Mutating a minibinder against NADH-quinone oxidoreductase subunit 2

Our target is subunit 2 of bacterial NADH-quinone oxidoreductase, the enzyme known as respiratory complex I.

Target sequence: MNLAFSSDAERRLQELLGRYPNRQAAVIPALHLAVREFGYLSPEAMDLVARRLEVPQSLVLGTATFYTMLHKRPVGRYHIQVCMNVACYLKGSDNLANQLKDRLGIGFGEVTPDGMFSLEGVQCLAACGMAPVIQVNKDYHEDMTPAKVDALLDQLRSAPGGEK

We start from this 74-residue minibinder: QSLRERFEELIGQFEELIEKVDNPDDIEILRDLIRNLRMEMYLVEHSREPSEDFEERIMPFAKDIAAAREANGL

Predicted complex (target, then binder):
Amino acid sequence: MNLAFSSDAERRLQELLGRYPNRQAAVIPALHLAVREFGYLSPEAMDLVARRLEVPQSLVLGTATFYTMLHKRPVGRYHIQVCMNVACYLKGSDNLANQLKDRLGIGFGEVTPDGMFSLEGVQCLAACGMAPVIQVNKDYHEDMTPAKVDALLDQLRSAPGGEK
Amino acid sequence: QSLRERFEELIGQFEELIEKVDNPDDIEILRDLIRNLRMEMYLVEHSREPSEDFEERIMPFAKDIAAAREANGL
């Protein structure tokens, strides 16, 4: 595959290179740019970042792996993250995770056939005091129950401008 | 000062930095760094036998935050 940044992404790349102090420091913002451009960090996308920054591929891969929030697999229009830490587990997050898998017909790390949803289990969403917590893209949904999960999925499937 | 208190203090510094940053791409990077830092805090608190000290665990975050601070003139 022959990946390249679009003109807009190239402009953003040049802007961040002018602001960040060196090429190694620019790896994180460049990886975020690549996720925005390509949806996730495929091996080809990480190679592009390494070439454009003139840094070792191992540095790019290690950085992408260390920052688990950088998507390394395809995600759906609604990426649902379920907190699986001990505090959330004690309040039933495993039941919510199973409900989501059953309702969507996918497991963690998968995308629904229509491209609408993806699921991920994560250790912490930085909201454990309101457990159980799930996150849909950038939106936190706290104090979740099975009824709230069903209502949320119905709402997302029926979102304005889209079909059920 | 407990390990948890040290993590929370560092997270507080990141949250204060976000309030000063205007660049929306950098705000998103900082939010992701905070999420990863909270994940690290969770792993340390629930690790069977942690083999690293606090400074070694936070060094990558410290470098990336310093870079973001400089990129925003802060």

The site on the target includes helices bearing Arg12, Arg19, His32, Arg36 and Phe66, loops bearing Tyr20, Tyr67 to Met69, Cys124 to Ala127 and Lys138, and strands bearing Gln135 and Tyr140. The binder faces it with its second and third helices. Every structure and outcome here is a computed prediction, untested by experiment. Each trial mutates the running best and is compared with it.

1. We begin with p.Asp32Tyr: probably a far worse binder, by the prediction. In the binder's second helix, Asp32 rests against the target's His32 and hydrogen-bonds to it. With tyrosine, the complex cannot be modelled reliably, so we have no new contacts to explain the drop. We keep the starting design.

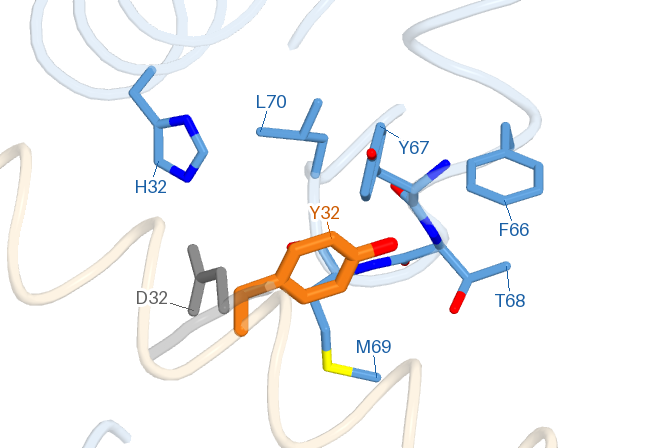
The p.Asp32Tyr variant, overlaid on the earlier pose near target His32 and Phe66 to Leu70, with the old side chain gray, the new one orange and target residues blue. Dashes in these pictures mark polar contacts in a single prediction; some don't hold up in repeat predictions, and the text doesn't count them.

2. For the p.Ile29Ala, p.Asp32Asn and p.Arg38Glu variant, predicted binding is much weaker, and we discard it. Originally, binder Ile29 lies against target Pro29 and His32, Asp32 bonds to His32, and Arg38 touches Ala126. The variant has no dependable placement. Shrinking Ile29 may leave a gap, but either charge change could also be responsible.

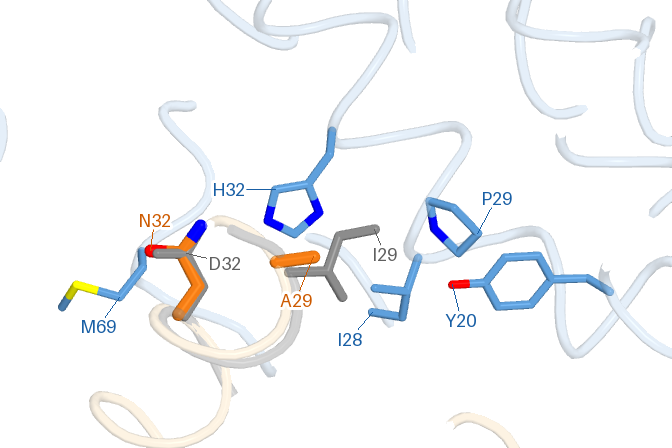
Mutations p.Ile29Ala and p.Asp32Asn, overlaid on the earlier pose near target Pro29, His32 and Met69.

3. Together, p.Asp26Glu, p.Ile29Met and p.Ala71Ser are expected to lower affinity sharply. Binder Asp26 starts with a salt bridge to target Arg19 and a hydrogen bond to Tyr20. Ala71, in the third helix, nestles against both, and Ile29 meets Pro29 and His32. These mutations look conservative, yet the binder's position becomes uncertain and we cannot assign blame. The starting design stays.

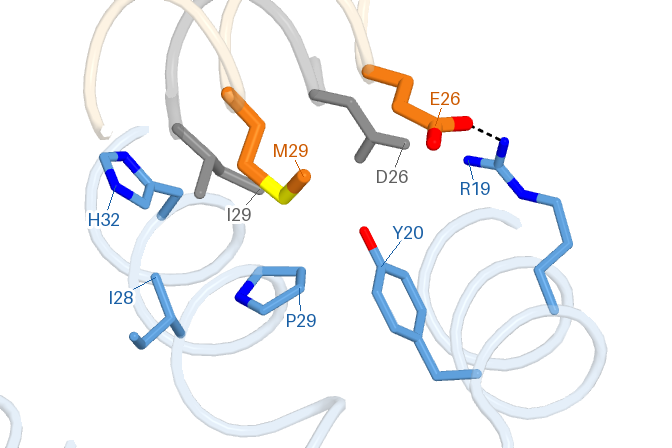
Mutations p.Asp26Glu and p.Ile29Met beside target Arg19, Tyr20, Pro29 and His32.

4. With p.Asp64Ile, predicted affinity holds. This third-helix position trades a hydrogen bond to target Tyr67 for nonpolar contact with Tyr67 and Ile28. The loss and gain plausibly cancel, and the running best is unchanged.

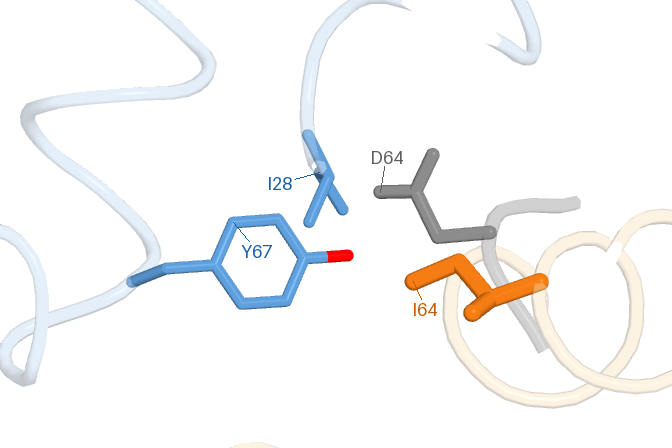
Mutation p.Asp64Ile beside target Ile28 and Tyr67.

5. Next is p.Ala68Leu: probably a better binder, as modelled. The alanine, also in the third helix, only grazes target Tyr20, whereas leucine settles against it. Covering an aromatic side chain with a larger hydrophobic one likely accounts for the gain. This becomes the running best.

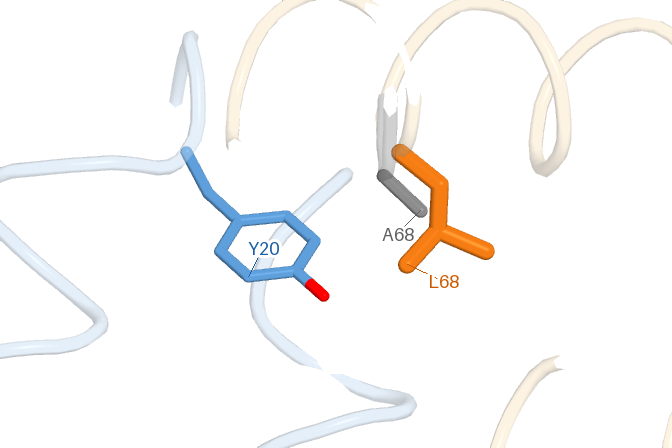
Mutation p.Ala68Leu beside target Tyr20.

6. For the p.Asn36Asp and p.Met39Arg variant, the interface is predicted to bind better. Both sit in the second helix. Asp36 retains the asparagine's hydrogen bonds to target Thr68 and adds one to the Met69 backbone. Met39 hardly reaches the target, but Arg39 hydrogen-bonds to Thr68, Gln81 and Gln135 and lies along Cys124 and Leu125. A carboxylate suits backbone amide donors, and a long arginine suits polar acceptors. We cannot divide the credit, and we carry both forward.

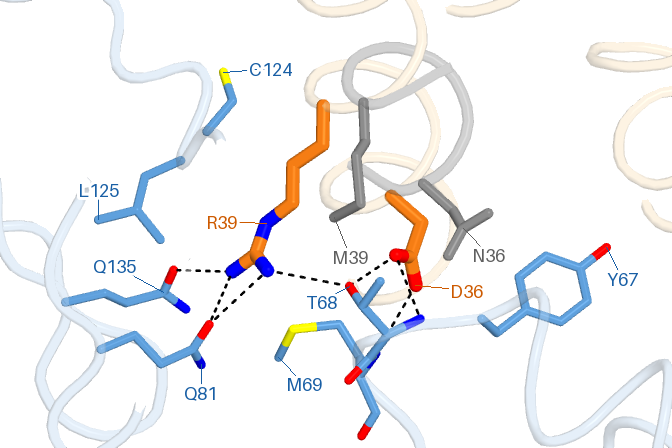
Mutations p.Asn36Asp and p.Met39Arg among target Thr68, Met69, Gln81, Leu125 and Gln135.

7. Introducing p.Asp25Met, p.Glu70Val and p.Asn72Trp is expected to cut affinity severely, so none is kept. Beforehand, binder Asp25 forms salt bridges with target Arg12 and Arg36, Glu70 touches Pro21, and Asn72 brushes Arg19. Afterwards, no trustworthy complex emerges. Depriving those arginines of their acidic partner is a plausible cause, though it is not tested alone.

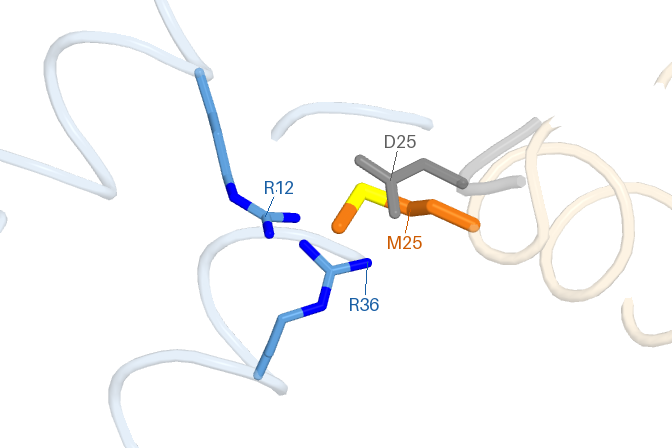
Mutation p.Asp25Met, overlaid on the earlier pose near target Arg12 and Arg36.

8. As a result of p.Asp32Trp, p.Arg35Val and p.Tyr42Arg, computed affinity increases. Binder position 32 gives up its His32 hydrogen bond and Lys138 salt bridge, and the tryptophan spreads across target Thr68, Met69, Asn137 and Lys138. Val35 keeps contact with Lys138 without the arginine's repelling positive charge. Position 42 leaves Asn85 and Cys124 to hydrogen-bond with Tyr140 and the Ala126 backbone. Any of these could help, even as binder Arg39 loses its bonds to Thr68 and Gln81. Evidently position 32 can take a large ring in this setting, despite the earlier tyrosine result. All three mutations join the running best.

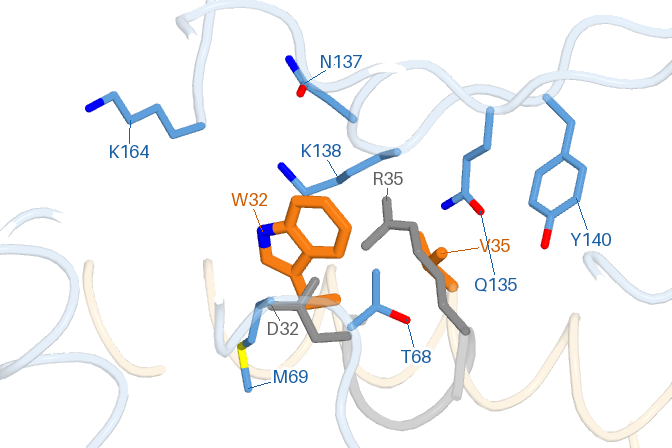
Mutations p.Asp32Trp and p.Arg35Val near target Thr68, Met69, Asn137 and Lys138.

9. Now p.Asp36Gln with p.Arg39Lys: probably a worse binder, the prediction says. Gln36 still hydrogen-bonds to target Thr68, but its backbone partner switches from Thr68 to Met69. Lys39 keeps the Gln135 bond and loses contact with Leu125. The original charge and shapes may simply fit better, and we retain them.

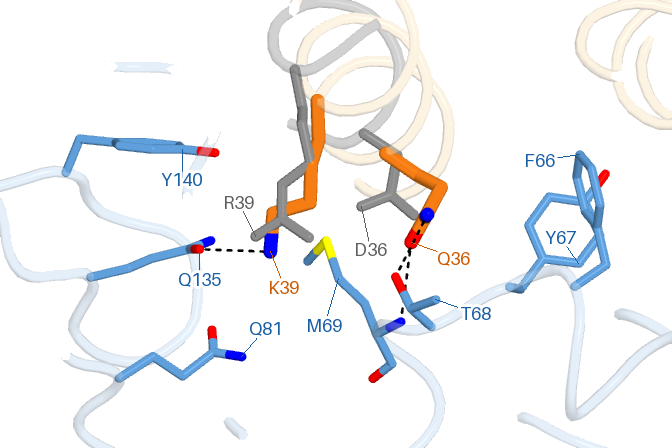
Mutations p.Asp36Gln and p.Arg39Lys near target Thr68, Met69 and Gln135.

10. For the p.Asp36Leu, p.Arg39Trp and p.Glu70Leu variant, modelled binding is far poorer. Leu36 touches target Tyr67 and Met69 but cannot supply the aspartate's hydrogen bonds to Thr68. Trp39 covers Leu125, Ala126 and Tyr140 but drops the Gln135 bond, while position 70 stays against Pro21. Added hydrophobic contact seems a poor exchange for these polar links, and the variant is set aside.

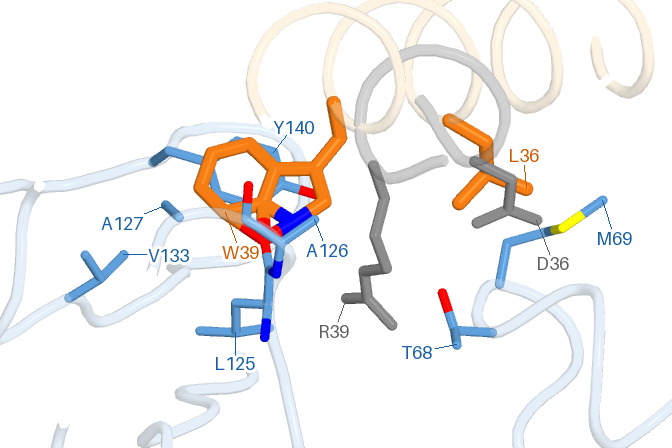
Mutations p.Asp36Leu and p.Arg39Trp near target Thr68, Met69, Leu125 and Tyr140.

11. Combining p.Arg39Tyr and p.Phe61Val is expected to lower affinity. Tyr39 lies against target Leu125 and Ala126 and bonds to the Cys124 backbone in place of Gln135. In the third helix, the smaller Val61 still meets Phe66, but binder Pro60 no longer does. Either mutation could be costly, and neither is kept.

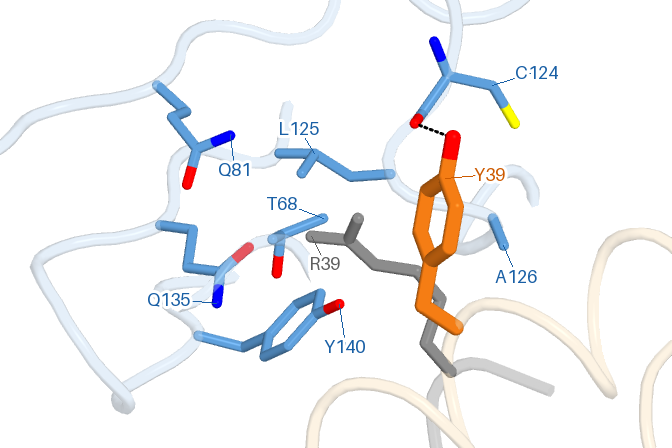
Mutation p.Arg39Tyr near target Cys124, Leu125, Ala126 and Gln135.

12. After p.Leu43Phe, predicted affinity stays about level. This second-helix side chain shifts its contact from target Ala126 to Cys124, and binder Arg39 picks up hydrogen bonds to Thr68 and the Phe66 backbone. Those extra contacts bring no evident gain, so leucine stays.

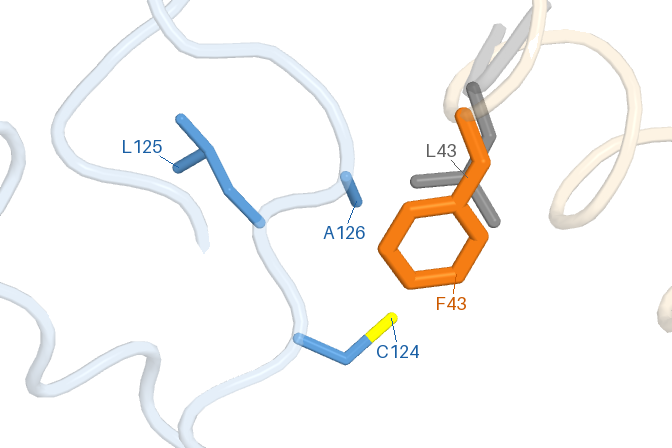
Mutation p.Leu43Phe beside target Cys124, Leu125 and Ala126.

13. Consider p.Glu28Asp, p.Leu68Ile and p.Glu70Asp: probably a neutral change in predicted binding. Binder Asp28 preserves the salt bridge to target Lys138, adds a hydrogen bond to His32 and no longer crowds the acidic Glu163. Ile68 still meets Tyr20, and Asp70 still meets Pro21. Similar chemistry apparently does a similar job, and the running best stands.

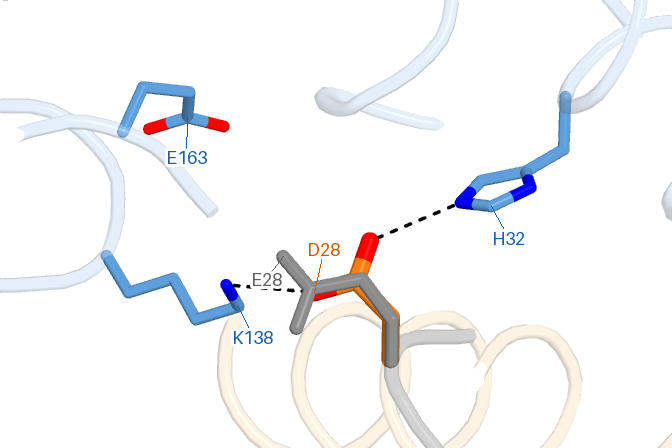
Mutation p.Glu28Asp near target His32, Lys138 and Glu163.

14. For the p.Arg39Lys and p.Phe61Val variant, binding is computed to be weaker. Lys39 touches target Leu125 and Ala126 but lacks the arginine's bond to Gln135. Val61 keeps Phe66 and adds Tyr67, while binder Pro60 again loses Phe66. Positive charge alone may be insufficient at position 39, but the valine clouds that reading. We keep neither.

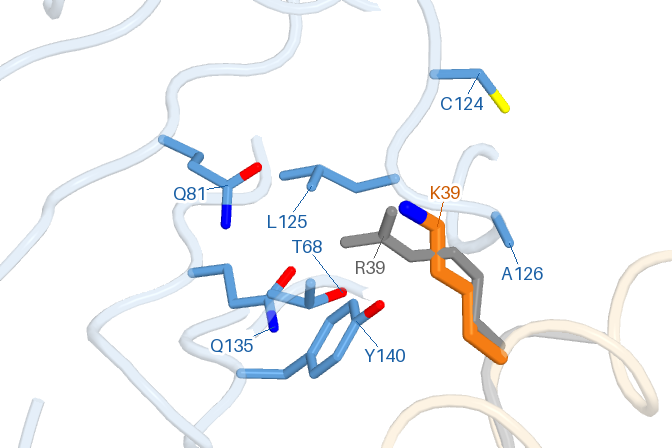
Mutation p.Arg39Lys near target Leu125, Ala126 and Gln135.

15. Making p.Asp26Lys and p.Arg31Leu in the binder is expected to reduce affinity greatly. Lys26 forfeits the salt bridge to target Arg19 and the hydrogen bond to Tyr20, and puts a positive charge beside Arg19. Binder Ala71 also loses its backbone bond to that arginine. Leu31 touches Lys138 as Arg31 does, so the charge reversal is the likelier cause. The pair is dropped.

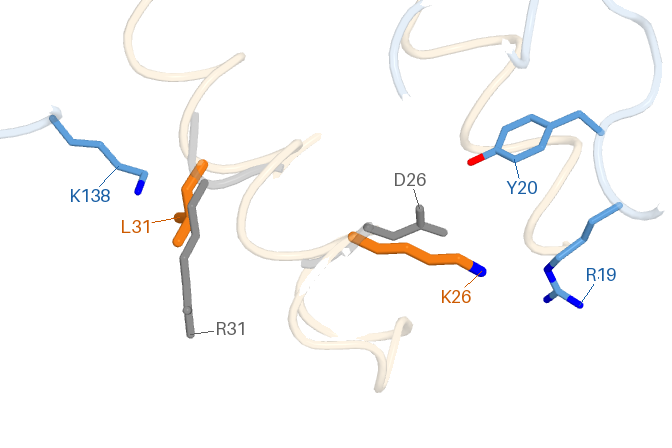
Mutations p.Asp26Lys and p.Arg31Leu near target Arg19, Tyr20 and Lys138.

16. With p.Asn23His, expected affinity is essentially unchanged. In a binder loop, the asparagine skims target Glu15 and Arg19, and histidine leans more fully on Arg19. This seemingly peripheral contact adds little, and we leave it out.

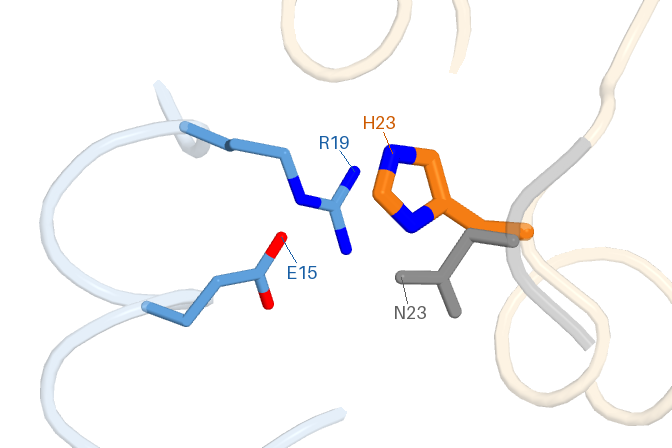
Mutation p.Asn23His beside target Glu15 and Arg19.

The overall best is the design from trial 8, carrying p.Asp32Trp, p.Arg35Val, p.Asn36Asp, p.Met39Arg, p.Tyr42Arg and p.Ala68Leu. Its interface is modelled with confidence, and it is predicted to bind far better than the start.

Final sequence: QSLRERFEELIGQFEELIEKVDNPDDIEILRWLIVDLRREMRLVEHSREPSEDFEERIMPFAKDIAALREANGL

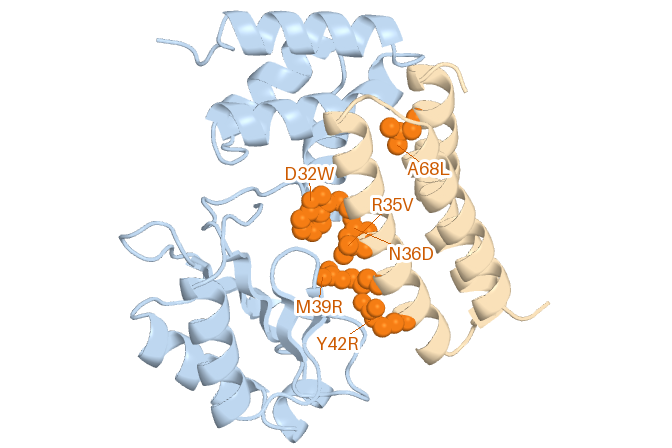
The whole final complex, with the target pale blue, the binder pale orange and side chains that differ from the start as orange spheres.

So what does this target want? The predictions favor acids at binder positions 25 and 26, facing target Arg12, Arg36 and Arg19, and another at 28 for Lys138. They favor hydrophobic cover from binder Ile29 over Pro29 and His32, Phe61 over Phe66, and leucine or isoleucine at 68 over Tyr20. Along the second helix, the preferred set is Trp32 across Met69 and Lys138, an uncharged Val35 beside Lys138, Asp36 bonding to Thr68, Arg39 reaching Gln135, and Arg42 reaching Ala126 and Tyr140. Binder positions 23, 43 and 64 tolerate the alternatives tried.

Most of these preferences come from combined mutations, so they are less certain individually. With that caution, the predictions argue against removing the acid at 25, placing a positive charge at 26, replacing Asp36 and Arg39 with hydrophobic residues, shrinking Phe61, or swapping Asp32 for tyrosine on its own.